# Designing a minibinder against an ADP-ribosyl-(dinitrogen reductase) hydrolase

The target is an ADP-ribosyl-(dinitrogen reductase) hydrolase from Gammaproteobacteria, or possibly one domain of it.

Target sequence: MLEITDKIREKLKNKHNVSENMVREAFANRQGCFLKDQREKHGTIPPTHWFVSETDNGIKLKVCFIHLDGVFYIKTAYRANLSEQRIYEKYGS

Starting binder sequence: NEREDLLKSWIDFLIEMLEELIAEARRAIAAGRSVRREIRRLARVVRRLARKLKRLPPDDPRLEKRKARARKIGQAARAIIRAQ

Modelled complex:
Amino acid sequence: MLEITDKIREKLKNKHNVSENMVREAFANRQGCFLKDQREKHGTIPPTHWFVSETDNGIKLKVCFIHLDGVFYIKTAYRANLSEQRIYEKYGS
Amino acid sequence: NEREDLLKSWIDFLIEMLEELIAEARRAIAAGRSVRREIRRLARVVRRLARKLKRLPPDDPRLEKRKARARKIGQAARAIIRAQ
């Protein structure tokens, strides 16, 4: 189950121009691993995970989420820059 | 473990998406609308689910229920695709 709260949905739309459908497509199209975000100074509980995938139309999207009790809670999603794509290709494939 | 839990949840998400897409396709068919878009989406998700099922660890009892659910929903999706 994938959960996007109204607050997050508005932020993705207004700040990043990303729809809920784009996030769902990115999850369905994922071919690489879910990576744990190890840059957090104090770490979250549950930990934040991320991946890079494409929408059905080929937009490369970085998706960040937490996983709790079988649910993916979306924290953010936006177009992946080249650095993020390269990192994901190296560590997530 | 964490990786296995993530994989299970992702499989469940695909099953849920297929259920939604099947219902959407059935509504379009009942209304006499074109289902070309719905069929493309179904076929894509069915193929991804099938590929992931082949890669699941064998003989894990916690995964057998998901495999059975996935096979059943995949069969339903393929039946709709073939009928069009």
């Amino acid at each position: 189950m994938l959960e996007i709260t109204d607050k997050i949905r508005e932020k993705l739309k207004n700040k990043h121009n990303v729809s809920e459908n784009m996030v769902r497509e990115a999850f369905a199209n994922r071919q690489g691993c879910f990576l744990k975000d190890q840059r957090e100074k104090h770490g979250t509980i549950p930990p934040t995970h991320w991946f890079v995938s494409e929408t059905d139309n080929g937009i490369k999207l970085k998706v960040c989420f937490i996983h709790l009790d079988g649910v993916f809670y979306i924290k953010t999603a936006y177009r992946a820059n080249l650095s993020e794509q390269r990192i994901y290709e190296k560590y997530g494939s | 473990n964490e990786r296995e839990d993530l994989l299970k949840s992702w499989i469940d998400f695909l099953i849920e998406m297929l259920e939604e897409l099947i219902a959407e396709a059935r509504r379009a068919i009942a209304a006499g609308r074109s289902v070309r878009r719905e069929i493309r989406r179904l076929a894509r998700v069915v193929r991804r689910l099938a590929r992931k099922l082949k890669r699941l660890p064998p003989d894990d009892p916690r995964l057998e229920k998901r495999k059975a659910r996935a096979r059943k929903i995949g069969q339903a999706a393929r039946a709709i695709i073939r009928a069009q």

All structures and binding effects here are predicted by computation, not measured in a laboratory.

## Trial 1

What happens if we mutate L to F at position 6, in the binder's first helix? Computed binding goes down. L6 nestles against the target's F34, H49, F65 and H67, and the larger ring loses F65. Nearby, the binder's W10 gains target A28 but loses F34, and its E2 loses a salt bridge to target K36. A rigid aromatic ring seems to fit this site less well than leucine.

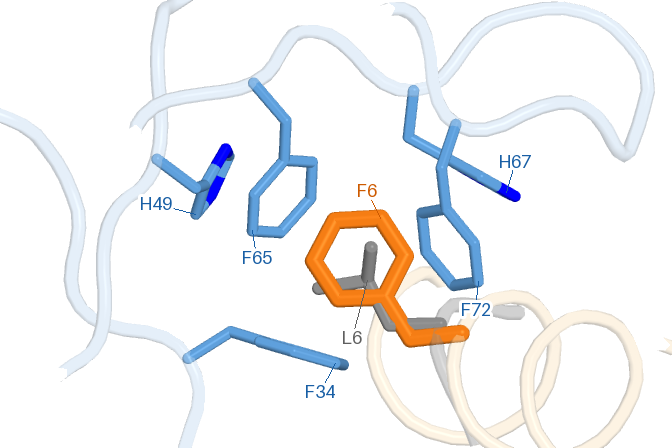
L to F at position 6 beside target F34, H49, F65, H67 and F72, with the old side chain gray, the new one orange and target residues blue. These views use one predicted model apiece and draw its polar contacts as dashes; the text goes by what most predictions agree on, which may be fewer bonds.

## Trial 2

How about L to E at position 14, further along that helix? The variant is predicted to bind much more weakly. Leucine rests against the target's A28, whereas glutamate only grazes R30. The binder's W10 also loses its hold on target F27 and F72, and a new salt bridge from binder R37 to target D56 does not compensate. A charge here probably unsettles the neighboring nonpolar contacts.

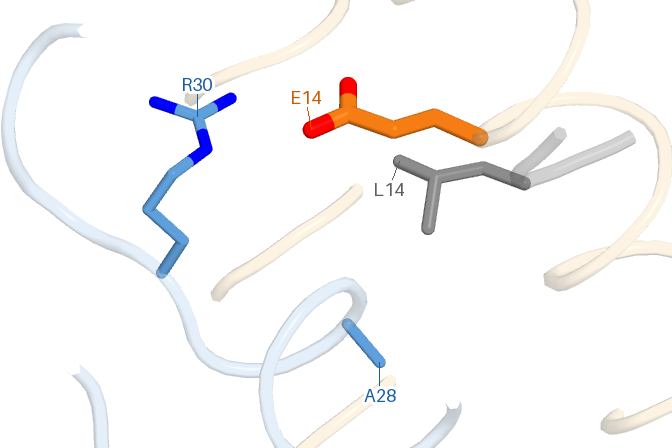
L to E at position 14, with target A28 and R30.

## Trial 3

What if we combine L to K at position 6 with E to T at position 16? Computed binding drops sharply, and the binder adopts a different pose. K6 leaves leucine's aromatic site and just brushes the target's I45, while T16 loses glutamate's contact with target M1. The cost of burying lysine's charge is a plausible cause, but this pair cannot separate the mutations.

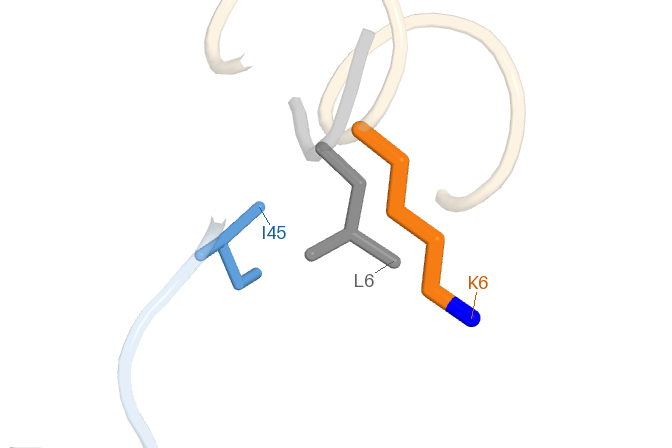
L to K at position 6, with the designs superimposed and target I45 drawn.

## Trial 4

What does W to I at position 10 do, exchanging one hydrophobic side chain for another? Predicted binding is far weaker, and the binder cannot be placed reliably. W10 lies against the target's F27, R30, F34 and F72 and hydrogen-bonds to the backbone of F27. Isoleucine has neither the broad ring nor a side-chain donor, and both may matter.

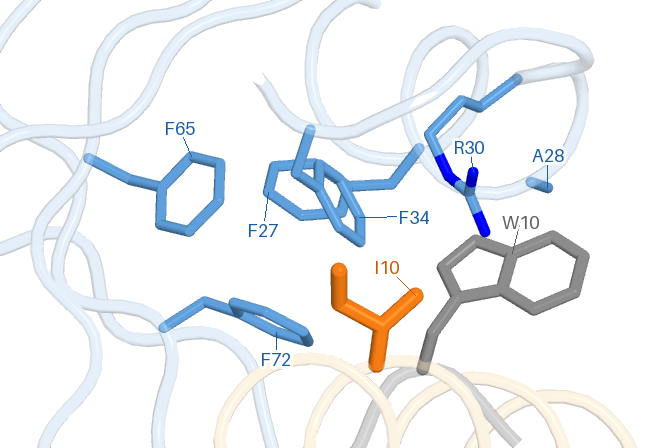
W to I at position 10, overlaid on the baseline pose with target F27, A28, R30, F34, F65 and F72.

## Trial 5

How does the binder fare with F to L at position 13 and, in its second helix, R to V at position 44? Computed binding falls steeply, with no dependable pose. In the baseline, F13 touches the target's L2, R24, F27 and A28, and R44 forms a salt bridge with target D56. The mutations remove a ring and a charge together, so either could be responsible.

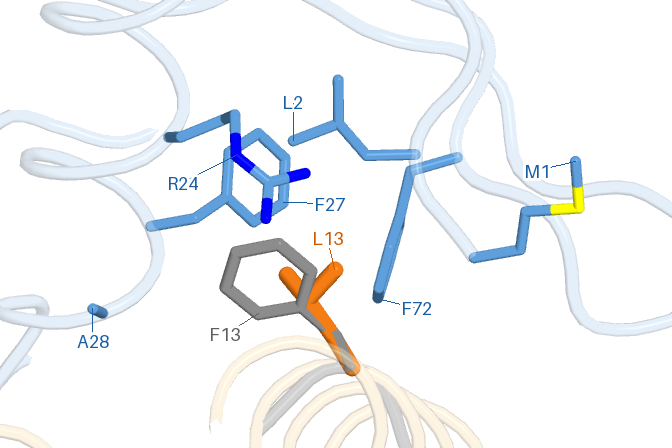
F to L at position 13, overlaid on the baseline pose with target M1, L2, R24, F27, A28 and F72.

## Trial 6

What comes of L to D at position 6? The design is predicted to bind more weakly. Aspartate keeps none of leucine's contacts, and the binder sits differently on the target. A short, charged side chain likely prefers water to the rings of target F34 and F65.

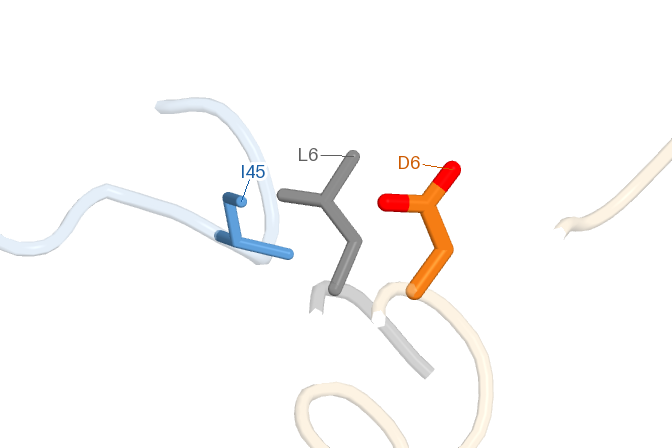
L to D at position 6, with the designs superimposed and target I45 drawn.

## Trial 7

Suppose we try a small polar residue, with F to S at position 13? Computed binding goes down a long way, and the pose becomes uncertain. Serine is too short to span the surface from target L2 to A28 as phenylalanine does, which suggests that the interface depends on covering it.

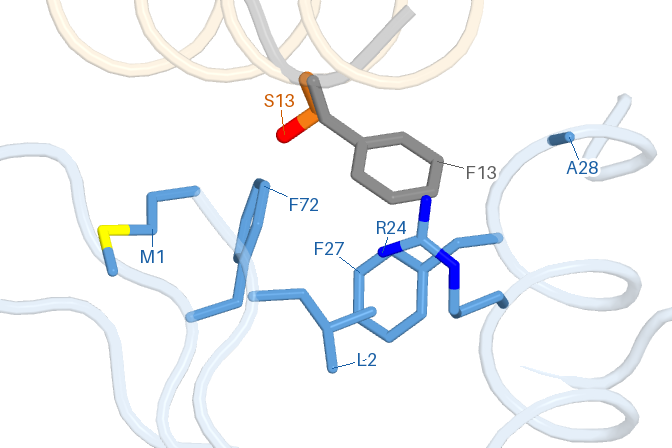
F to S at position 13, overlaid on the baseline pose with target M1, L2, R24, F27, A28 and F72.

## Trial 8

And F to L at position 13 by itself? This variant is predicted to bind far more weakly. Leucine still reaches the target's L2 and F27 but misses R24 and A28, and the binder's W10 loses contact with target F27 and F72. So this mutation is costly even with binder R44 intact, and hydrophobicity alone appears insufficient.

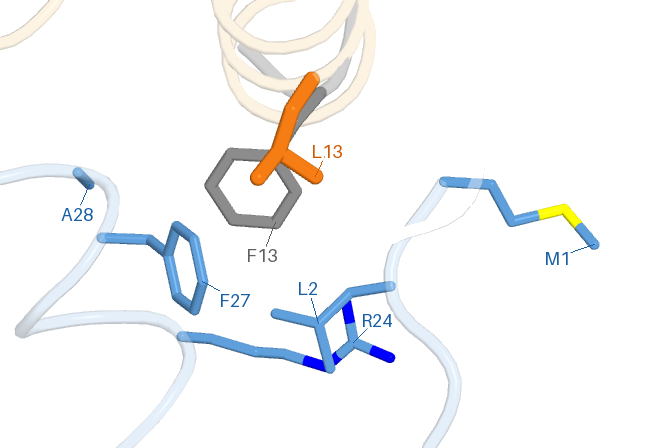
F to L at position 13, with target M1, L2, R24, F27 and A28.

## Trial 9

What happens when we remove a charge with E to I at position 16? Computed binding is essentially unchanged, and the baseline keeps E16. Glutamate leans on the target's M1, while isoleucine makes no lasting contact. That peripheral touch seems to contribute little.

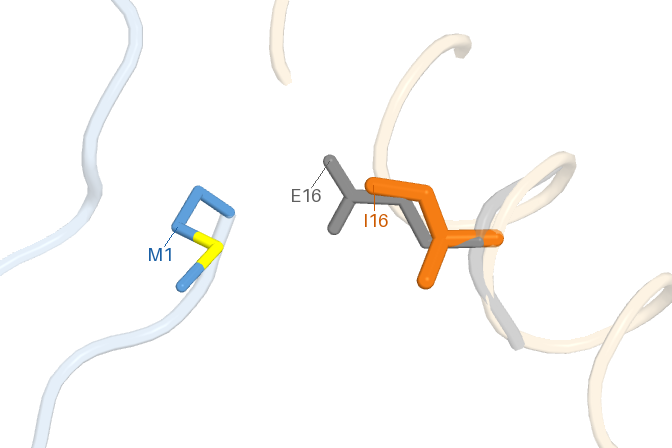
E to I at position 16, with target M1.

## Trial 10

What is the effect of L to A at position 6? Computed binding goes down. Alanine retains target F34 but cannot reach H49, F65 or H67. The binder also loses the W10 contact with F34 and the E2 salt bridge to K36. With larger, smaller and charged replacements all falling short, this site appears to favor a medium-sized nonpolar side chain.

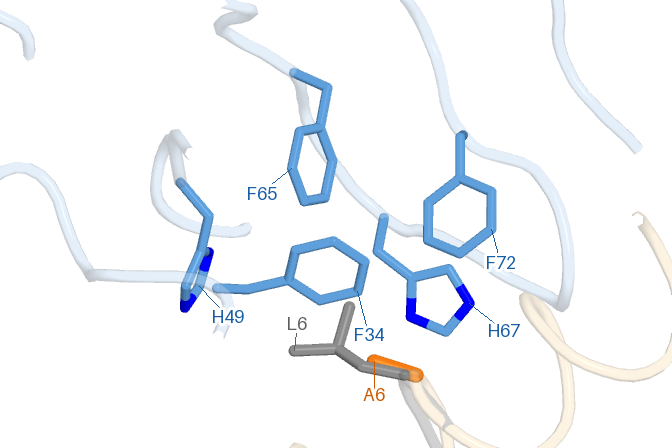
L to A at position 6, with target F34, H49, F65, H67 and F72.

## Trial 11

What about F to I at position 13 together with R to K at position 44? The pair is predicted to bind much more weakly, and no convincing pose emerges. Lysine preserves the charge that pairs with target D56, whereas isoleucine gives up the ring that covers target F27 and its neighbors. Earlier trials make position 13 the likelier cause, though neither mutation is isolated here.

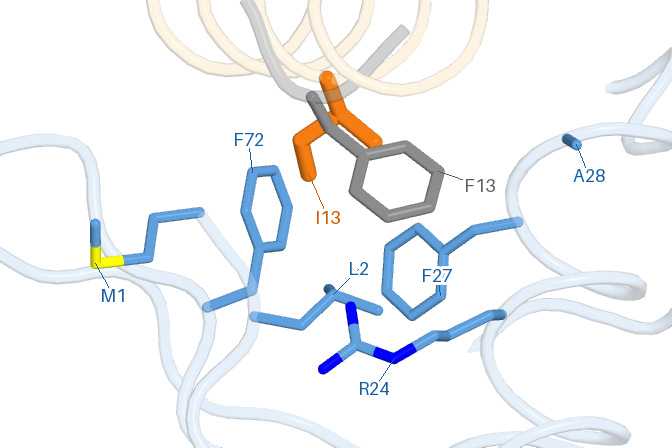
F to I at position 13, shown with target M1, L2, R24, F27, A28 and F72.

## Trial 12

Where does M to Q at position 17, similar in length but more polar, take us? To weaker predicted binding. Methionine lies against the target's R24 and A28; glutamine only skims R24, and the binder's E20 loses its salt bridge to that arginine. Alanine and the stem of arginine offer a nonpolar surface that an amide probably suits poorly.

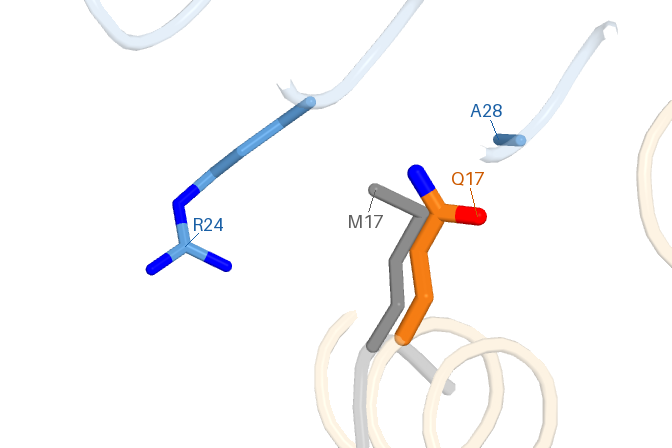
M to Q at position 17, with target R24 and A28.

## Trial 13

What happens with another aromatic residue, W to Y at position 10? Computed binding goes up, and Y10 joins the baseline. Tyrosine loses target F72 but stays against F27, R30 and F34, and it hydrogen-bonds to the backbone of both F27 and A28. The binder's S9 and R48 gain hydrogen bonds to the backbone of target G70 and R30, respectively. These bonds may outweigh the contacts shed by binder L6, L14 and R44, and the closer approach of R48 to the like-charged R30.

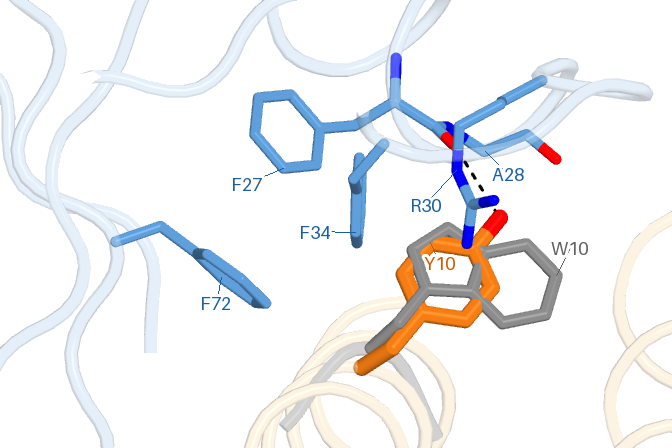
W to Y at position 10, with target F27, A28, R30, F34 and F72.

## Trial 14

From this baseline, what does Y to H at position 10 give? A design predicted to bind far more weakly. Histidine hydrogen-bonds to target R30 and the backbone of F27, but it loses the A28 bond and no longer presses against F27. The backbone bonds just gained by binder S9 and R48 also vanish. Hydrogen bonding seems to need the support of a larger, less polar ring.

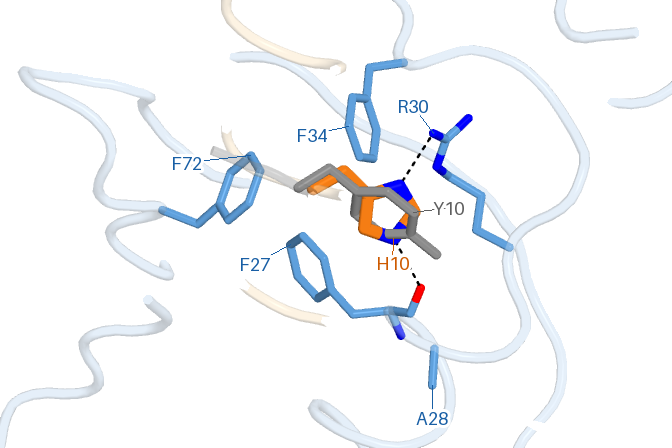
Y to H at position 10, with target F27, A28, R30, F34 and F72.

## Trial 15

How does L to K at position 6 behave alone, with Y10 in place? Computed binding goes down sharply. Leucine's contacts with target F34 and H67 disappear, the binder shifts, and its E2 parts from target K36. Lysine is therefore costly without any mutation at position 16, consistent with a site that disfavors charge.

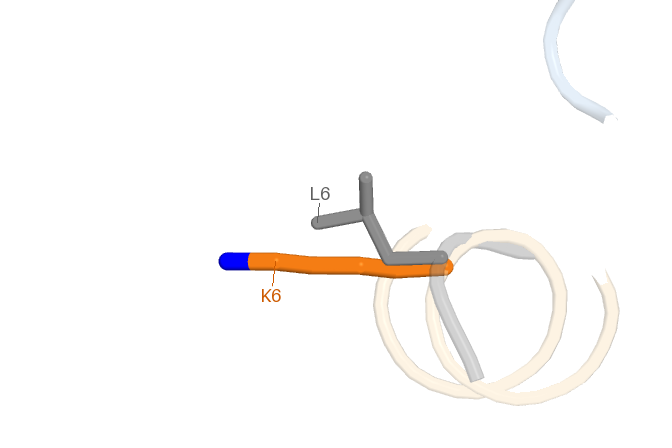
L to K at position 6, with the designs superimposed and no target residue near enough to draw.

## Trial 16

What does F to L at position 13 do alongside Y10? Predicted binding is much weaker. The binder moves, and leucine meets the target's I66 instead of L2, R24, F27 and A28. Binder S9 and E2 also lose target G70 and K36. With either tryptophan or tyrosine at position 10, phenylalanine appears to act as an anchor.

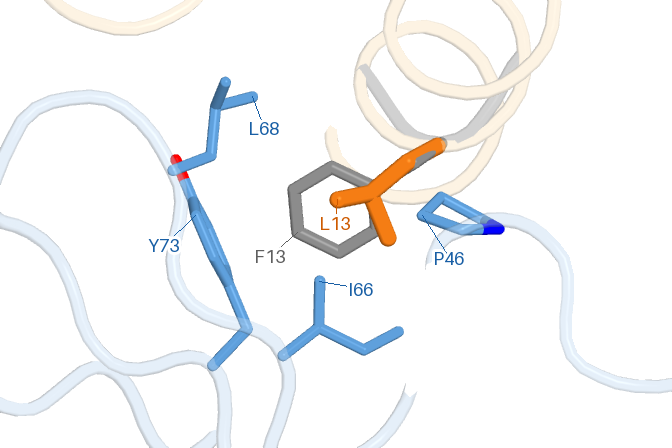
F to L at position 13, with the designs superimposed and target P46, I66, L68 and Y73 drawn.

## Trial 17

What follows from E to P at position 2, at the start of the first helix? Computed binding falls a long way. The salt bridge to target K36 is gone, and the binder takes another pose. Proline both removes a charge and constrains the backbone, so we cannot assign the loss to the salt bridge from this trial.

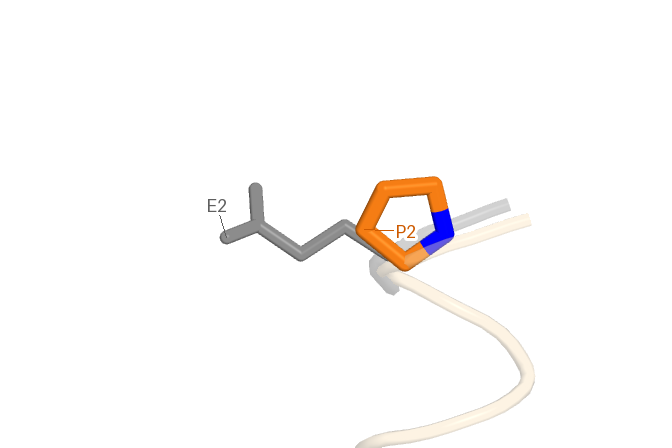
E to P at position 2, with the designs superimposed and no target residue near enough to draw.

## Trial 18

What if we pair M to Y at position 17 with R to K at position 41, in the second helix? The design is predicted to bind more tightly, and both mutations enter the baseline. M17 now touches only target A28, whereas Y17 covers R24 as well. K41 keeps the salt bridge that R41 makes with target D56 in the baseline and fits snugly against that residue. Binder L6 and L14 also regain target F65 and A28. Fuller packing may explain the gain, but neither mutation can be credited separately.

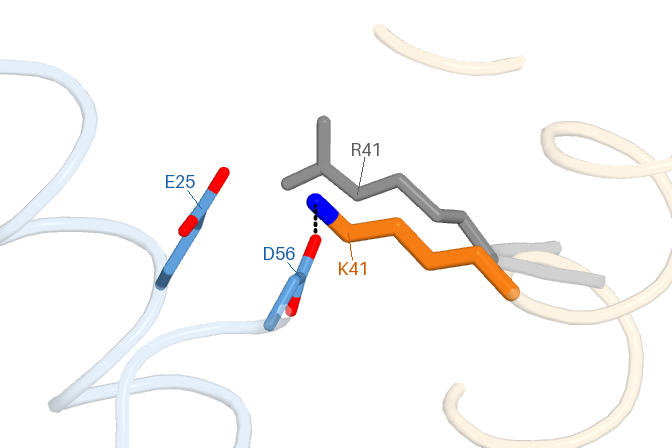
R to K at position 41, with target E25 and D56.

## Trial 19

What does E to A at position 2 do? Computed binding stays about level, and E2 remains in the baseline. Alanine makes no lasting target contact, so the salt bridge to K36 looks dispensable. Proline's large effect therefore more likely comes from its backbone, although the contacts do not show how.

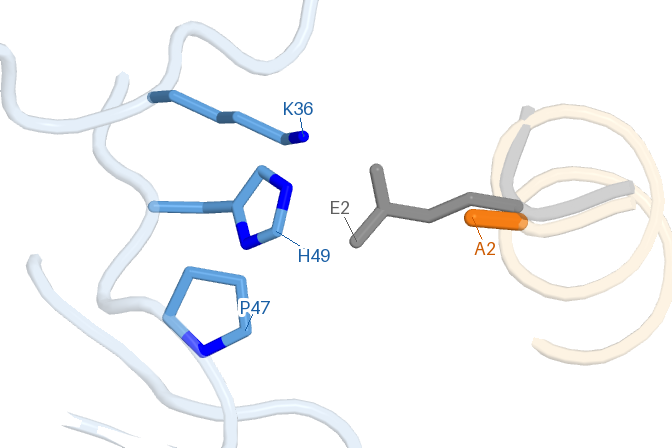
E to A at position 2, with target K36, P47 and H49.

## What this target wants from a binder

The best design comes from trial 18 and carries W to Y at position 10, M to Y at position 17 and R to K at position 41. It is predicted to bind far more tightly than the starting binder, with a confidently modelled interface.

Final binder sequence: NEREDLLKSYIDFLIEYLEELIAEARRAIAAGRSVRREIRKLARVVRRLARKLKRLPPDDPRLEKRKARARKIGQAARAIIRAQ

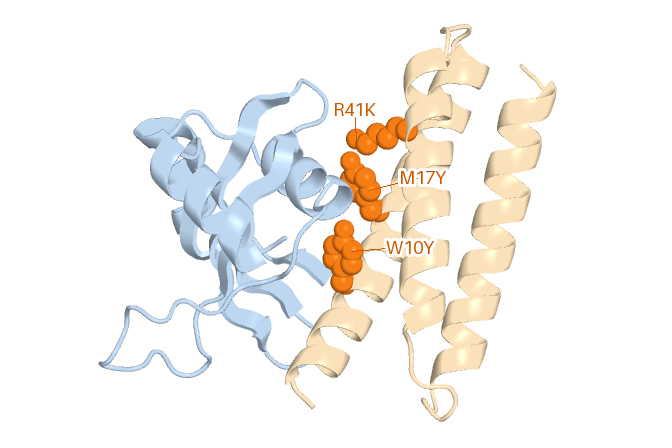
The whole final complex, with the target pale blue, the binder pale orange and side chains that differ from the start as orange spheres.

The predictions favor a largely nonpolar face on the binder's first helix, carried by positions 6, 10 and 13. Position 6 does best with leucine, fitted among target F34, H49, F65 and H67. Position 10 wants a large aromatic ring that can hydrogen-bond to the target backbone around F27, with tyrosine ahead of tryptophan. Position 13 wants phenylalanine across target L2, R24, F27 and A28.

Around that core, the predictions favor leucine at 14 and methionine or tyrosine at 17, covering target A28. On the second helix, positive side chains at 41 and 44 pair with target D56, though neither position is tested alone. The glutamates at 2 and 16 can give way to alanine and isoleucine, respectively, with little computed effect.

The changes to avoid, by these predictions, are charge at 6 or 14, a larger or smaller residue at 6, isoleucine or histidine at 10, loss of the ring at 13, glutamine at 17 and proline at 2.